Mutating a minibinder against a bacterial DUF1440 domain-containing protein

Target, a bacterial DUF1440 domain-containing protein: MSLIRSLATGVAAGAVAGAAGTIAMDAVWYRRYRKGGGRARFTRWEFADDVTTWDDASAPGQVGRKALELLTGETPPDSWARPATNAVHWATGVGWGAVFGLAGAVVSRATASYATASRTGGTRAIAARVALAASLGPAAWLTSYATLPLLGVYRPIWKYDAGTLGKDLSAHLVFGLVTASTHALLTWRKR

Starting minibinder: DEELEKAKEAAQYMTNKELFELRRYLKENEDSGDEFVQKLLKHVENLMRRRGILYDGNYIPRF

Folding the sequences together gives this model.
């Protein structure tokens, strides 16, 4: 398989895996929503059916609002709030999956020379992939706190209590675990 | 309505803990029919959505 096909396959599998990870993370948040007294059915909640104005939109929609304002010079009508919220949320999860798939393909290529050469080389290749997989959730989690306050969305990380940060991190660990596991299944090769 | 605008402005400077407590209080009085309570609750929930801390809202609270 050529380098370009290997990278493209990794990216495509990563994007699919990121969608799966997003669903898994959203299931965690939906369970929390229900435990807190929320009563909307999952599909109404997942696709933001009740977001009818920009002010009603959660953080992904506020990022979409600001992006559209930067690109067009004005705030789009409130009817855009729901599709922007959905687009940003899913693009973020799918995008992290694609980046993970690209990184996975690069690591596999970079370790190929020693992965089958010795037991020690094989162990190092596996460890590199495990470290990459373990990094996905924490990276996605941290990036939000590093970048979103610049847009007036979220606050700097030190403004959040440990419980809030931990709740958010645990959801992102689920995202990372499911994304990495799904990607591994999609790219499985018997030996 | 000057009181409402002062309350909305004060809420913007509240910590996350203070917003959780204020929202809880407003929710307990939500059915009172008091427009001040209802409008302030909407503002507080919008602030919490922007901060990513409205966990029982009608959509995913965070990325």
């Amino acid at each position: 398989m050529s380098l370009i096909r290997s990278l493209a396959t990794g990216v495509a599998a990563g994007a699919v895996a990121g969608a799966a990870g997003t669903i898994a993370m959203d299931a965690v948040w939906y369970r929390r929503y229900r435990k807190g007294g929320g009563r909307a059915r999952f599909t109404r909640w997942e696709f933001a059916d009740d977001v009818t104005t920009w002010d009603d939109a959660s953080a992904p929609g506020q990022v979409g609002r600001k992006a559209l304002e930067l690109l067009t010079g004005e705030t789009p009508p409130d009817s855009w709030a729901r599709p922007a919220t959905n687009a940003v949320h899913w693009a973020t999860g799918v995008g992290w999956g694609a980046v993970f798939g690209l990184a996975g393909a690069v690591v596999s290529r970079a370790t190929a020379s020693y992965a089958t050469a010795s037991r020690t080389g094989g162990t190092r290749a596996i460890a590199a992939r495990v470290a990459l997989a373990a990094s996905l959730g924490p990276a996605a989690w941290l990036t939000s706190y590093a970048t979103l306050p610049l847009l007036g969305v979220y606050r700097p990380i030190w403004k959040y209590d440990a419980g809030t940060l931990g709740k958010d991190l645990s959801a992102h660990l689920v995202f990372g675990l499911v994304t990495a596991s799904t990607h591994a299944l999609l790219t499985w090769r018997k030996r | 309505d000057e009181e409402l605008e002062k309350a909305k402005e004060a809420a913007q400077y509240m910590t996350n803990k203070e917003l959780f407590e204020l929202r809880r209080y407003l929710k307990e009085n939500e059915d009172s029919g008091d427009e001040f309570v209802q409008k302030l609750l909407k503002h507080v929930e919008n602030l919490m959505r922007r901060r990513g801390i409205l966990y029982d809202g009608n959509y995913i609270p965070r990325f």

All structures were computed, as was every verdict on whether a mutation strengthened, weakened or maintained binding; nothing was measured.

Round 1. R49N+R50P, in the binder's third helix, was predicted to impair binding. Arg49 had hydrogen-bonded to the backbone of target Asp56, while Arg50 had made a salt bridge to target Asp55 and a backbone hydrogen bond with target Tyr154. The variant could not be placed reliably. Proline may have distorted the helix, though the two mutations were not separated. The starting sequence remained the working design.

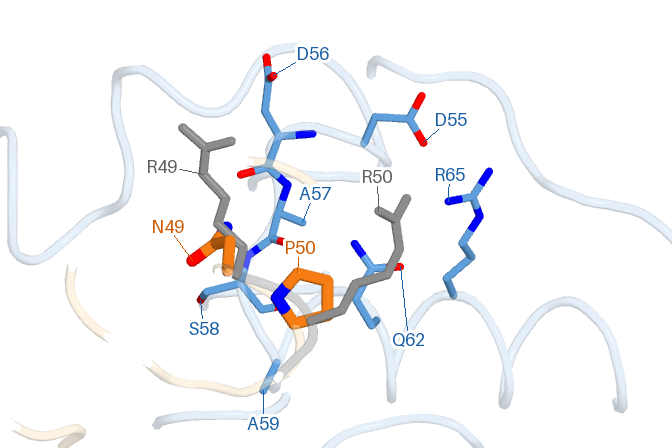
R50P and R49N laid onto the earlier pose near target Asp55, Asp56 and Gln62, with old side chains gray, new ones orange and target residues blue. Only one of the repeated predictions is pictured each time, with dashes for its possible hydrogen bonds; the text follows the consensus of the predictions, so the two can differ.

Round 2. With N46W+N58Q+R62E, predicted binding was reduced. Asn46, in the third helix, had touched target Asp55, and Asn58, in the C-terminal tail, target Asp50. Further along the tail, Arg62 had paired with target Asp168 and hydrogen-bonded to target Tyr145 and Tyr154. Charge reversal would remove that salt bridge, but with no convincing model of the complex, no single mutation could be blamed.

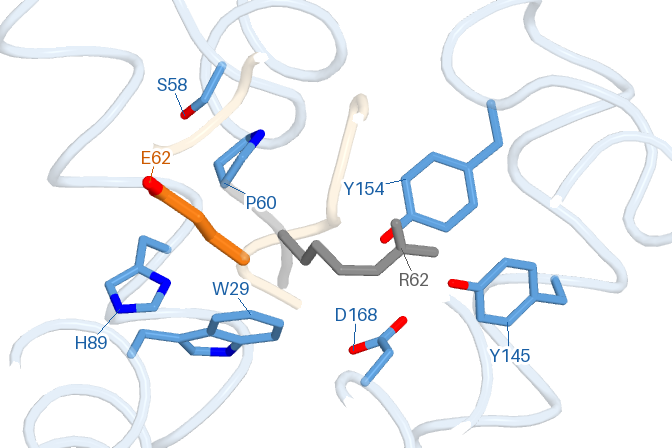
R62E with target Trp29, Tyr145, Tyr154 and Asp168.

Round 3. Y55E, in the tail, underperformed in silico. The tyrosine had lain against target Trp29 and Lys167, and the variant found no dependable binding mode. Glutamate might in principle pair with the lysine, but it offers little surface to a tryptophan, so the lost ring probably mattered more.

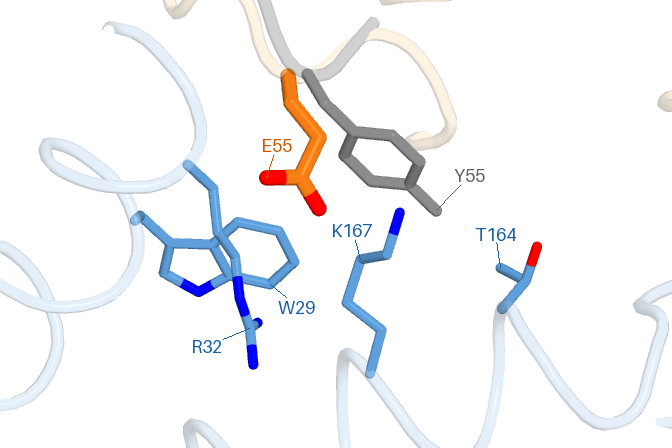
Y55E laid onto the earlier pose beside target Trp29, Arg32 and Lys167.

Round 4. Y59F was predicted to diminish binding. This tail tyrosine had packed against target Glu46, Ala48, Thr85 and His89, and without its hydroxyl the placement of the binder became uncertain. No hydrogen bond had been seen for that group, so the contacts did not explain the result.

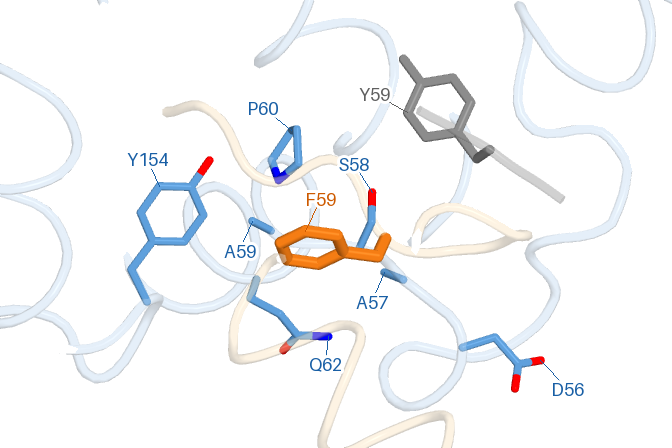
Y59F laid onto the earlier pose, with target Asp56, Ser58, Pro60 and Gln62.

Round 5. Y59V was predicted to be damaging, and again no trustworthy complex emerged. A short, branched valine would be unlikely to span the target surface from Glu46 to His89 as the tyrosine had. Since phenylalanine had also fared worse in this background, size could not be the whole explanation.

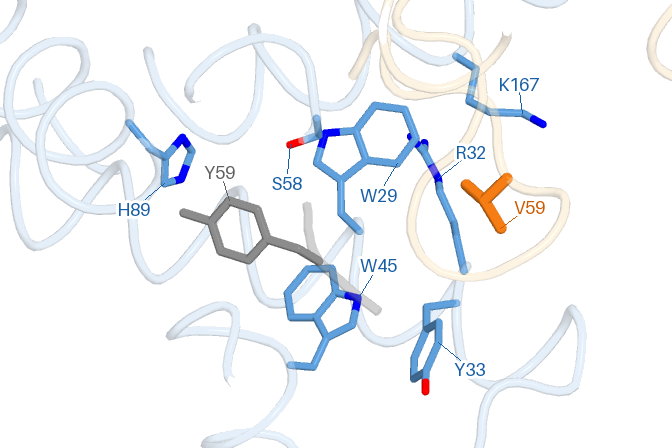
Y59V laid onto the earlier pose, with target Trp29, Trp45 and His89.

Round 6. Predicted binding fell with I53S+D56M+R62L, all in the tail. Ile53 had rested on target Tyr160, Asp56 had only grazed target Tyr33 and Gly36, and Arg62 had held the salt bridge to target Asp168. The variant had no well-defined pose. Serine would give up nonpolar surface and leucine the polar contacts, but their shares were unknown.

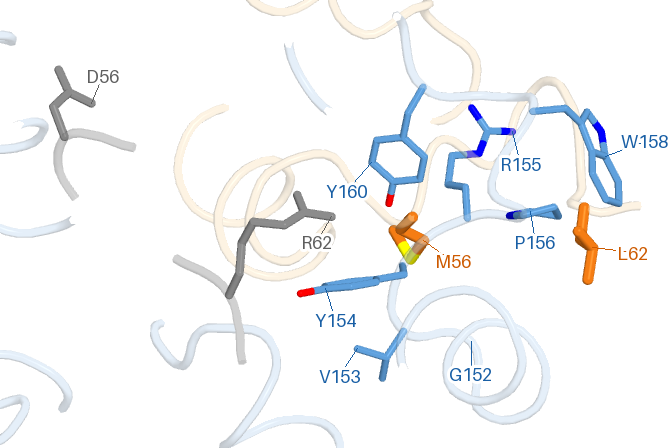
R62L and D56M laid onto the earlier pose, with target Tyr154, Arg155 and Tyr160.

Round 7. N46K+F63D was predicted to impair binding, and the complex could not be modelled with confidence. Asn46 had touched target Asp55, a reasonable partner for lysine. The terminal Phe63, however, had filled a largely hydrophobic pocket of target Ala59, Pro60, Val63, Val88, Thr92 and Leu148. Burying a carboxylate there would be costly, making F63D the likelier cause.

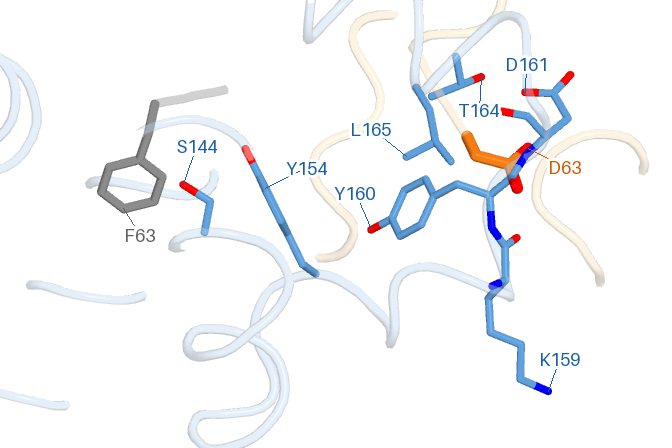
F63D laid onto the earlier pose, with target Tyr154, Tyr160 and Asp161.

Round 8. Q12M+R50I+R51Y was predicted to boost binding greatly. Both third-helix arginines had sat near positive target residues, Arg50 by Arg65 and Arg51 by Arg155. Ile50 gave up the salt bridge to target Asp55 but kept the contacts with target Gln62 and Tyr154. Tyr51 packed on target Arg155 and retained the backbone hydrogen bond to target Tyr160. Met12, in the first helix, merely brushed Arg155, while binder Asn16 gained hydrogen bonds to that arginine and the backbone of target Lys159. Relief of charge repulsion was a plausible reason, though no mutation was isolated. This became the working design.

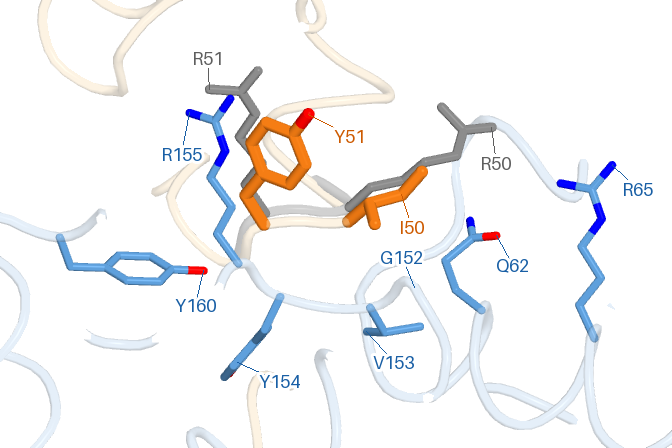
R50I and R51Y with target Gln62, Arg65, Tyr154, Arg155 and Tyr160.

Round 9. Y51F+I53V underperformed badly in silico. Phe51 kept its backbone hydrogen bond and packed more widely, across target Val153, Tyr154, Arg155 and Tyr160. The shorter Val53 scarcely reached Tyr160, however, and binder Tyr55 came away from target Trp29. A loosened tail or the missing hydroxyl may have been responsible; extra packing at position 51 did not compensate.

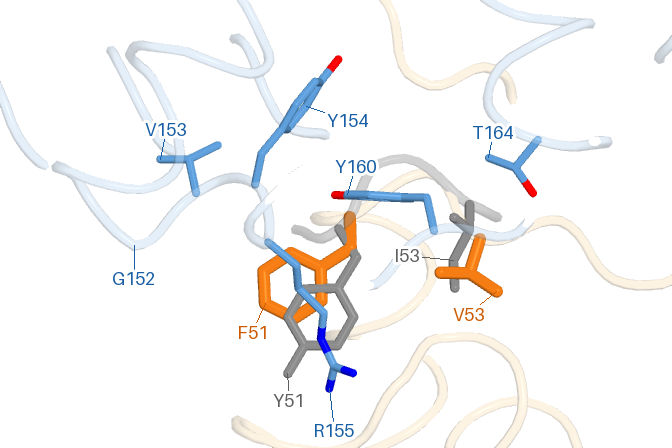
Y51F and I53V with target Val153, Tyr154, Arg155 and Tyr160.

Round 10. R62N+F63H, at the tip of the tail, was predicted to be severely damaging, leaving no credible pose. Asparagine could not reproduce the salt bridge from Arg62 to target Asp168, and histidine is smaller and more polar than the phenylalanine that had contacted target Val63, Val88 and Leu148. As in round 7, a poorer match to that pocket was a likely contributor.

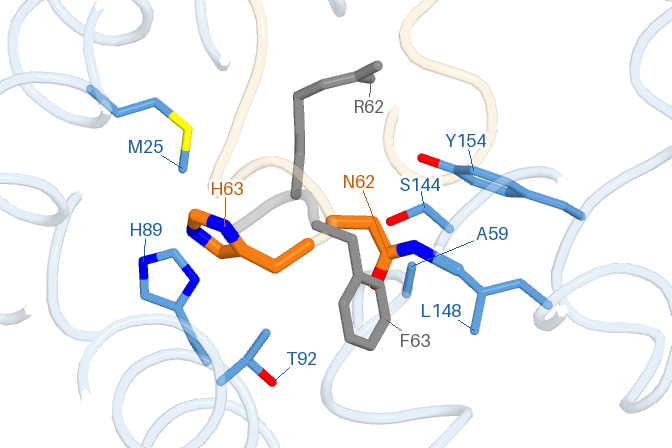
F63H and R62N with target Ala59, His89, Thr92 and Leu148.

Round 11. Predicted binding was improved by I60A. This tail isoleucine had packed on target Trp45, whereas alanine sat against target Ala48. Binder Tyr59 gained contact with target Asp50 and binder Arg62 hydrogen-bonded to target Tyr154, although binder Phe63 lost a backbone hydrogen bond to target His172. The smaller side chain may have let the tail settle more comfortably. Ala60 entered the working design.

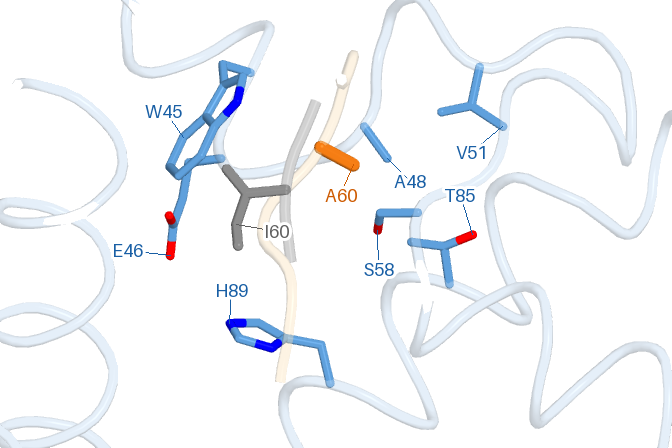
I60A with target Trp45, Glu46 and Ala48.

Round 12. Y51K+Y55A was predicted to diminish binding sharply, and the binder had no reliable placement. The tyrosines had packed on target Arg155 and Trp29, respectively. Lysine would restore a positive charge beside the arginine, and alanine would strip the tail of a ring whose replacement had already been costly in round 3. Either could have contributed.

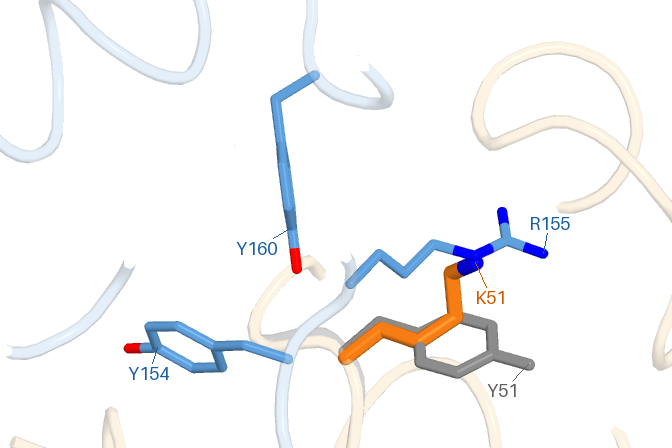
Y51K laid onto the earlier pose beside target Tyr154, Arg155 and Tyr160.

Round 13. R62P left predicted binding essentially unchanged. Proline lost the salt bridge to target Asp168 and the hydrogen bond to target Tyr154, but preserved packing on target Trp29 and the backbone hydrogen bond to target His89. The arginine's polar contacts therefore seemed dispensable here, perhaps offset by a stiffer tail. The working design kept Arg62.

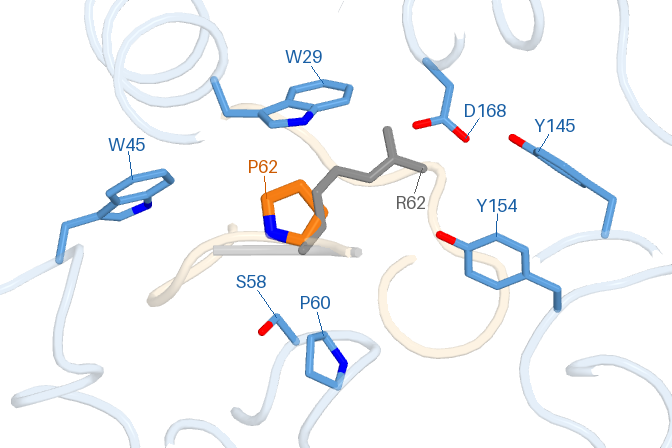
R62P with target Trp29, Tyr154 and Asp168.

Round 14. With N16D, in the second helix, predicted binding was greatly reduced. Asn16 had hydrogen-bonded to target Arg155 and the backbone of target Lys159. Aspartate formed a salt bridge with Arg155 and hydrogen bonds to target Thr164 and the backbone of target Asp161. Meanwhile, binder Ile50 and Tyr51 lost their backbone hydrogen bonds to target Tyr154 and Tyr160, and binder Ile53 left Tyr160. Attractive local chemistry thus came with a rearrangement nearby, though the contacts alone did not establish the cause.

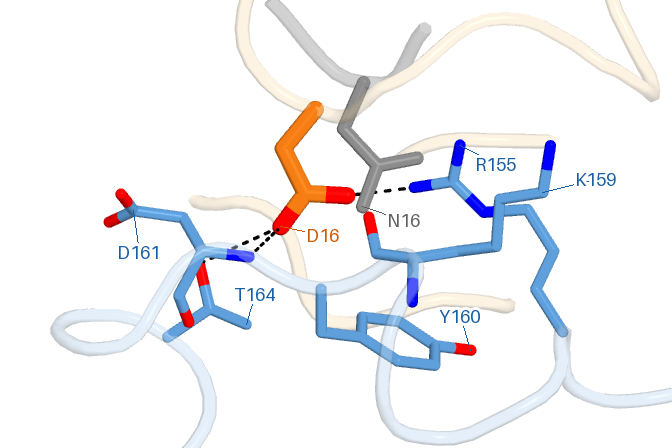
N16D with target Arg155, Lys159, Asp161 and Thr164.

Round 15. Y51D was predicted to impair binding severely. Aspartate replaced the ring's packing on target Arg155 with a salt bridge, but the binder shifted. Its Asn16 lost the hydrogen bond to target Lys159, and its Asn46 and Arg49 lost contacts with target Asp55. Complementary charge apparently could not substitute for the tyrosine's shape in seating the third helix.

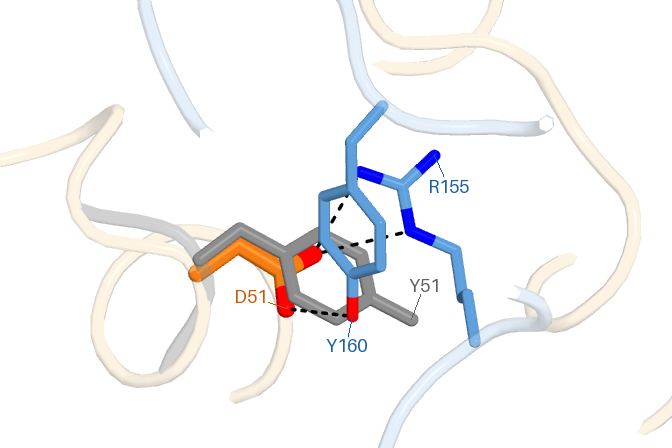
Y51D with target Arg155 and Tyr160, the old binder laid onto the new pose.

Round 16. N16D+R62P outperformed the working design in silico, although separately the first mutation had been very damaging and the second neutral. Asp16 again engaged target Arg155, Asp161 and Thor164's hydroxyl-bearing side chain, despite the like charge of Asp161, and now made a backbone hydrogen bond with target Lys159, as did binder Tyr13. Pro62 held on to target Trp29 and His89, and binder Ile50 gained target Ala59. Releasing the arginine's links may have let both regions fit at once, but the contacts did not prove this. Both mutations were carried forward.

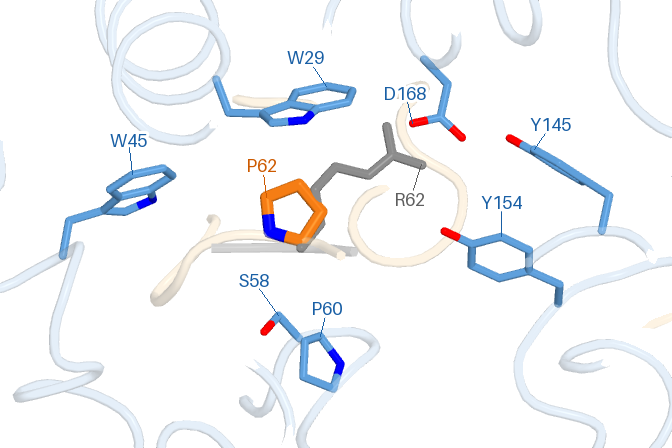
R62P with target Trp29, Trp45, Tyr154 and Asp168.

Round 17. Y55L+P61A+F63V, all in the tail, was predicted to be highly damaging. Leu55 found no steady partner where tyrosine had packed on target Arg32. Ala61 lost the proline's packing against target Asp26, Trp45, Glu46 and His89. Val63 left most of the pocket, touching target Thr92, Gly93 and Phe175, and the whole binder moved. Smaller side chains presumably anchored the tail too loosely, though their individual costs were unresolved.

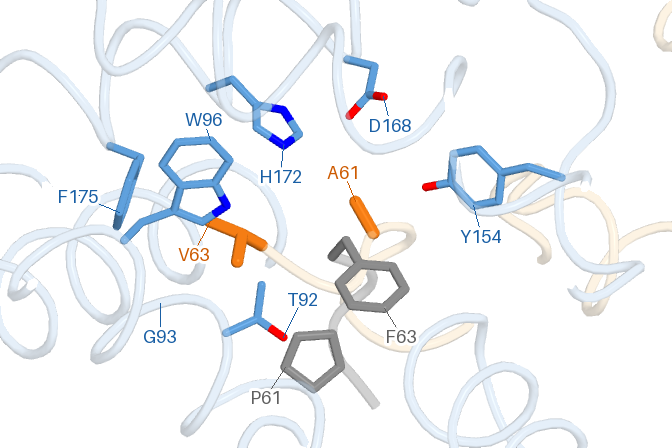
F63V and P61A with target Thr92, Gly93 and Phe175.

Round 18. Y59F+P62E was predicted to be tolerated, with no real change in binding. Phe59 kept contact with target Val51 but not Asp50 or Asp56, and Glu62 matched the proline's contacts with target Trp29 and His89. Phe59 and Glu62 had each appeared in poorer variants of the starting design, so their effects probably depended on the surrounding sequence. Neither was adopted.

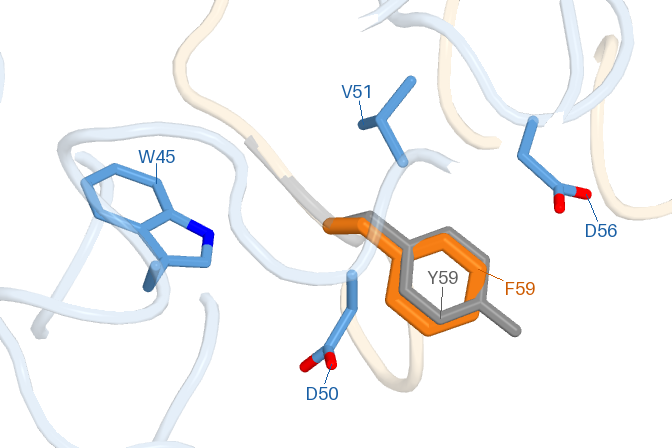
Y59F with target Trp45, Asp50, Val51 and Asp56.

The best design came from round 16 and carried Q12M+N16D+R50I+R51Y+I60A+R62P. Its interface was modelled with confidence, and its predicted binding was far better than at the start.

Final minibinder: DEELEKAKEAAMYMTDKELFELRRYLKENEDSGDEFVQKLLKHVENLMRIYGILYDGNYAPPF

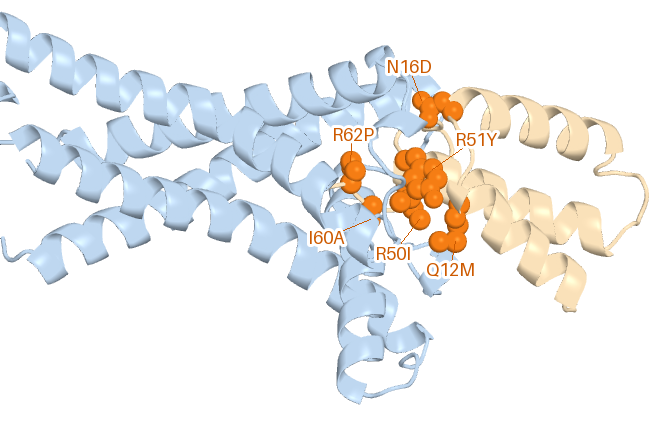
The whole final complex, with the target pale blue, the binder pale orange and side chains that differ from the start shown as orange spheres.

Against this target, the predictions favored a well-seated tail. Binder Phe63 filled the hydrophobic pocket around target Val63, Val88 and Leu148, and binder Pro61 packed against target Trp45 and His89. The tail also did best with tyrosine at 55, isoleucine at 53 and a small residue at 60, although only the mutations at 55 and 60 were tested alone. An aromatic ring suited position 59, while position 62 accepted varied side chains that preserved contact with target Trp29 and His89.

Around target Arg155, the predictions favored an uncharged isoleucine at binder position 50 and tyrosine at 51, with aspartate at 16 advantageous only alongside proline at 62. They argued against charge at 51, proline in the third helix, and small or polar replacements for Phe63, though the last two were seen only in combinations. A new salt bridge was not enough to improve predicted binding when the rest of the interface moved to accommodate it.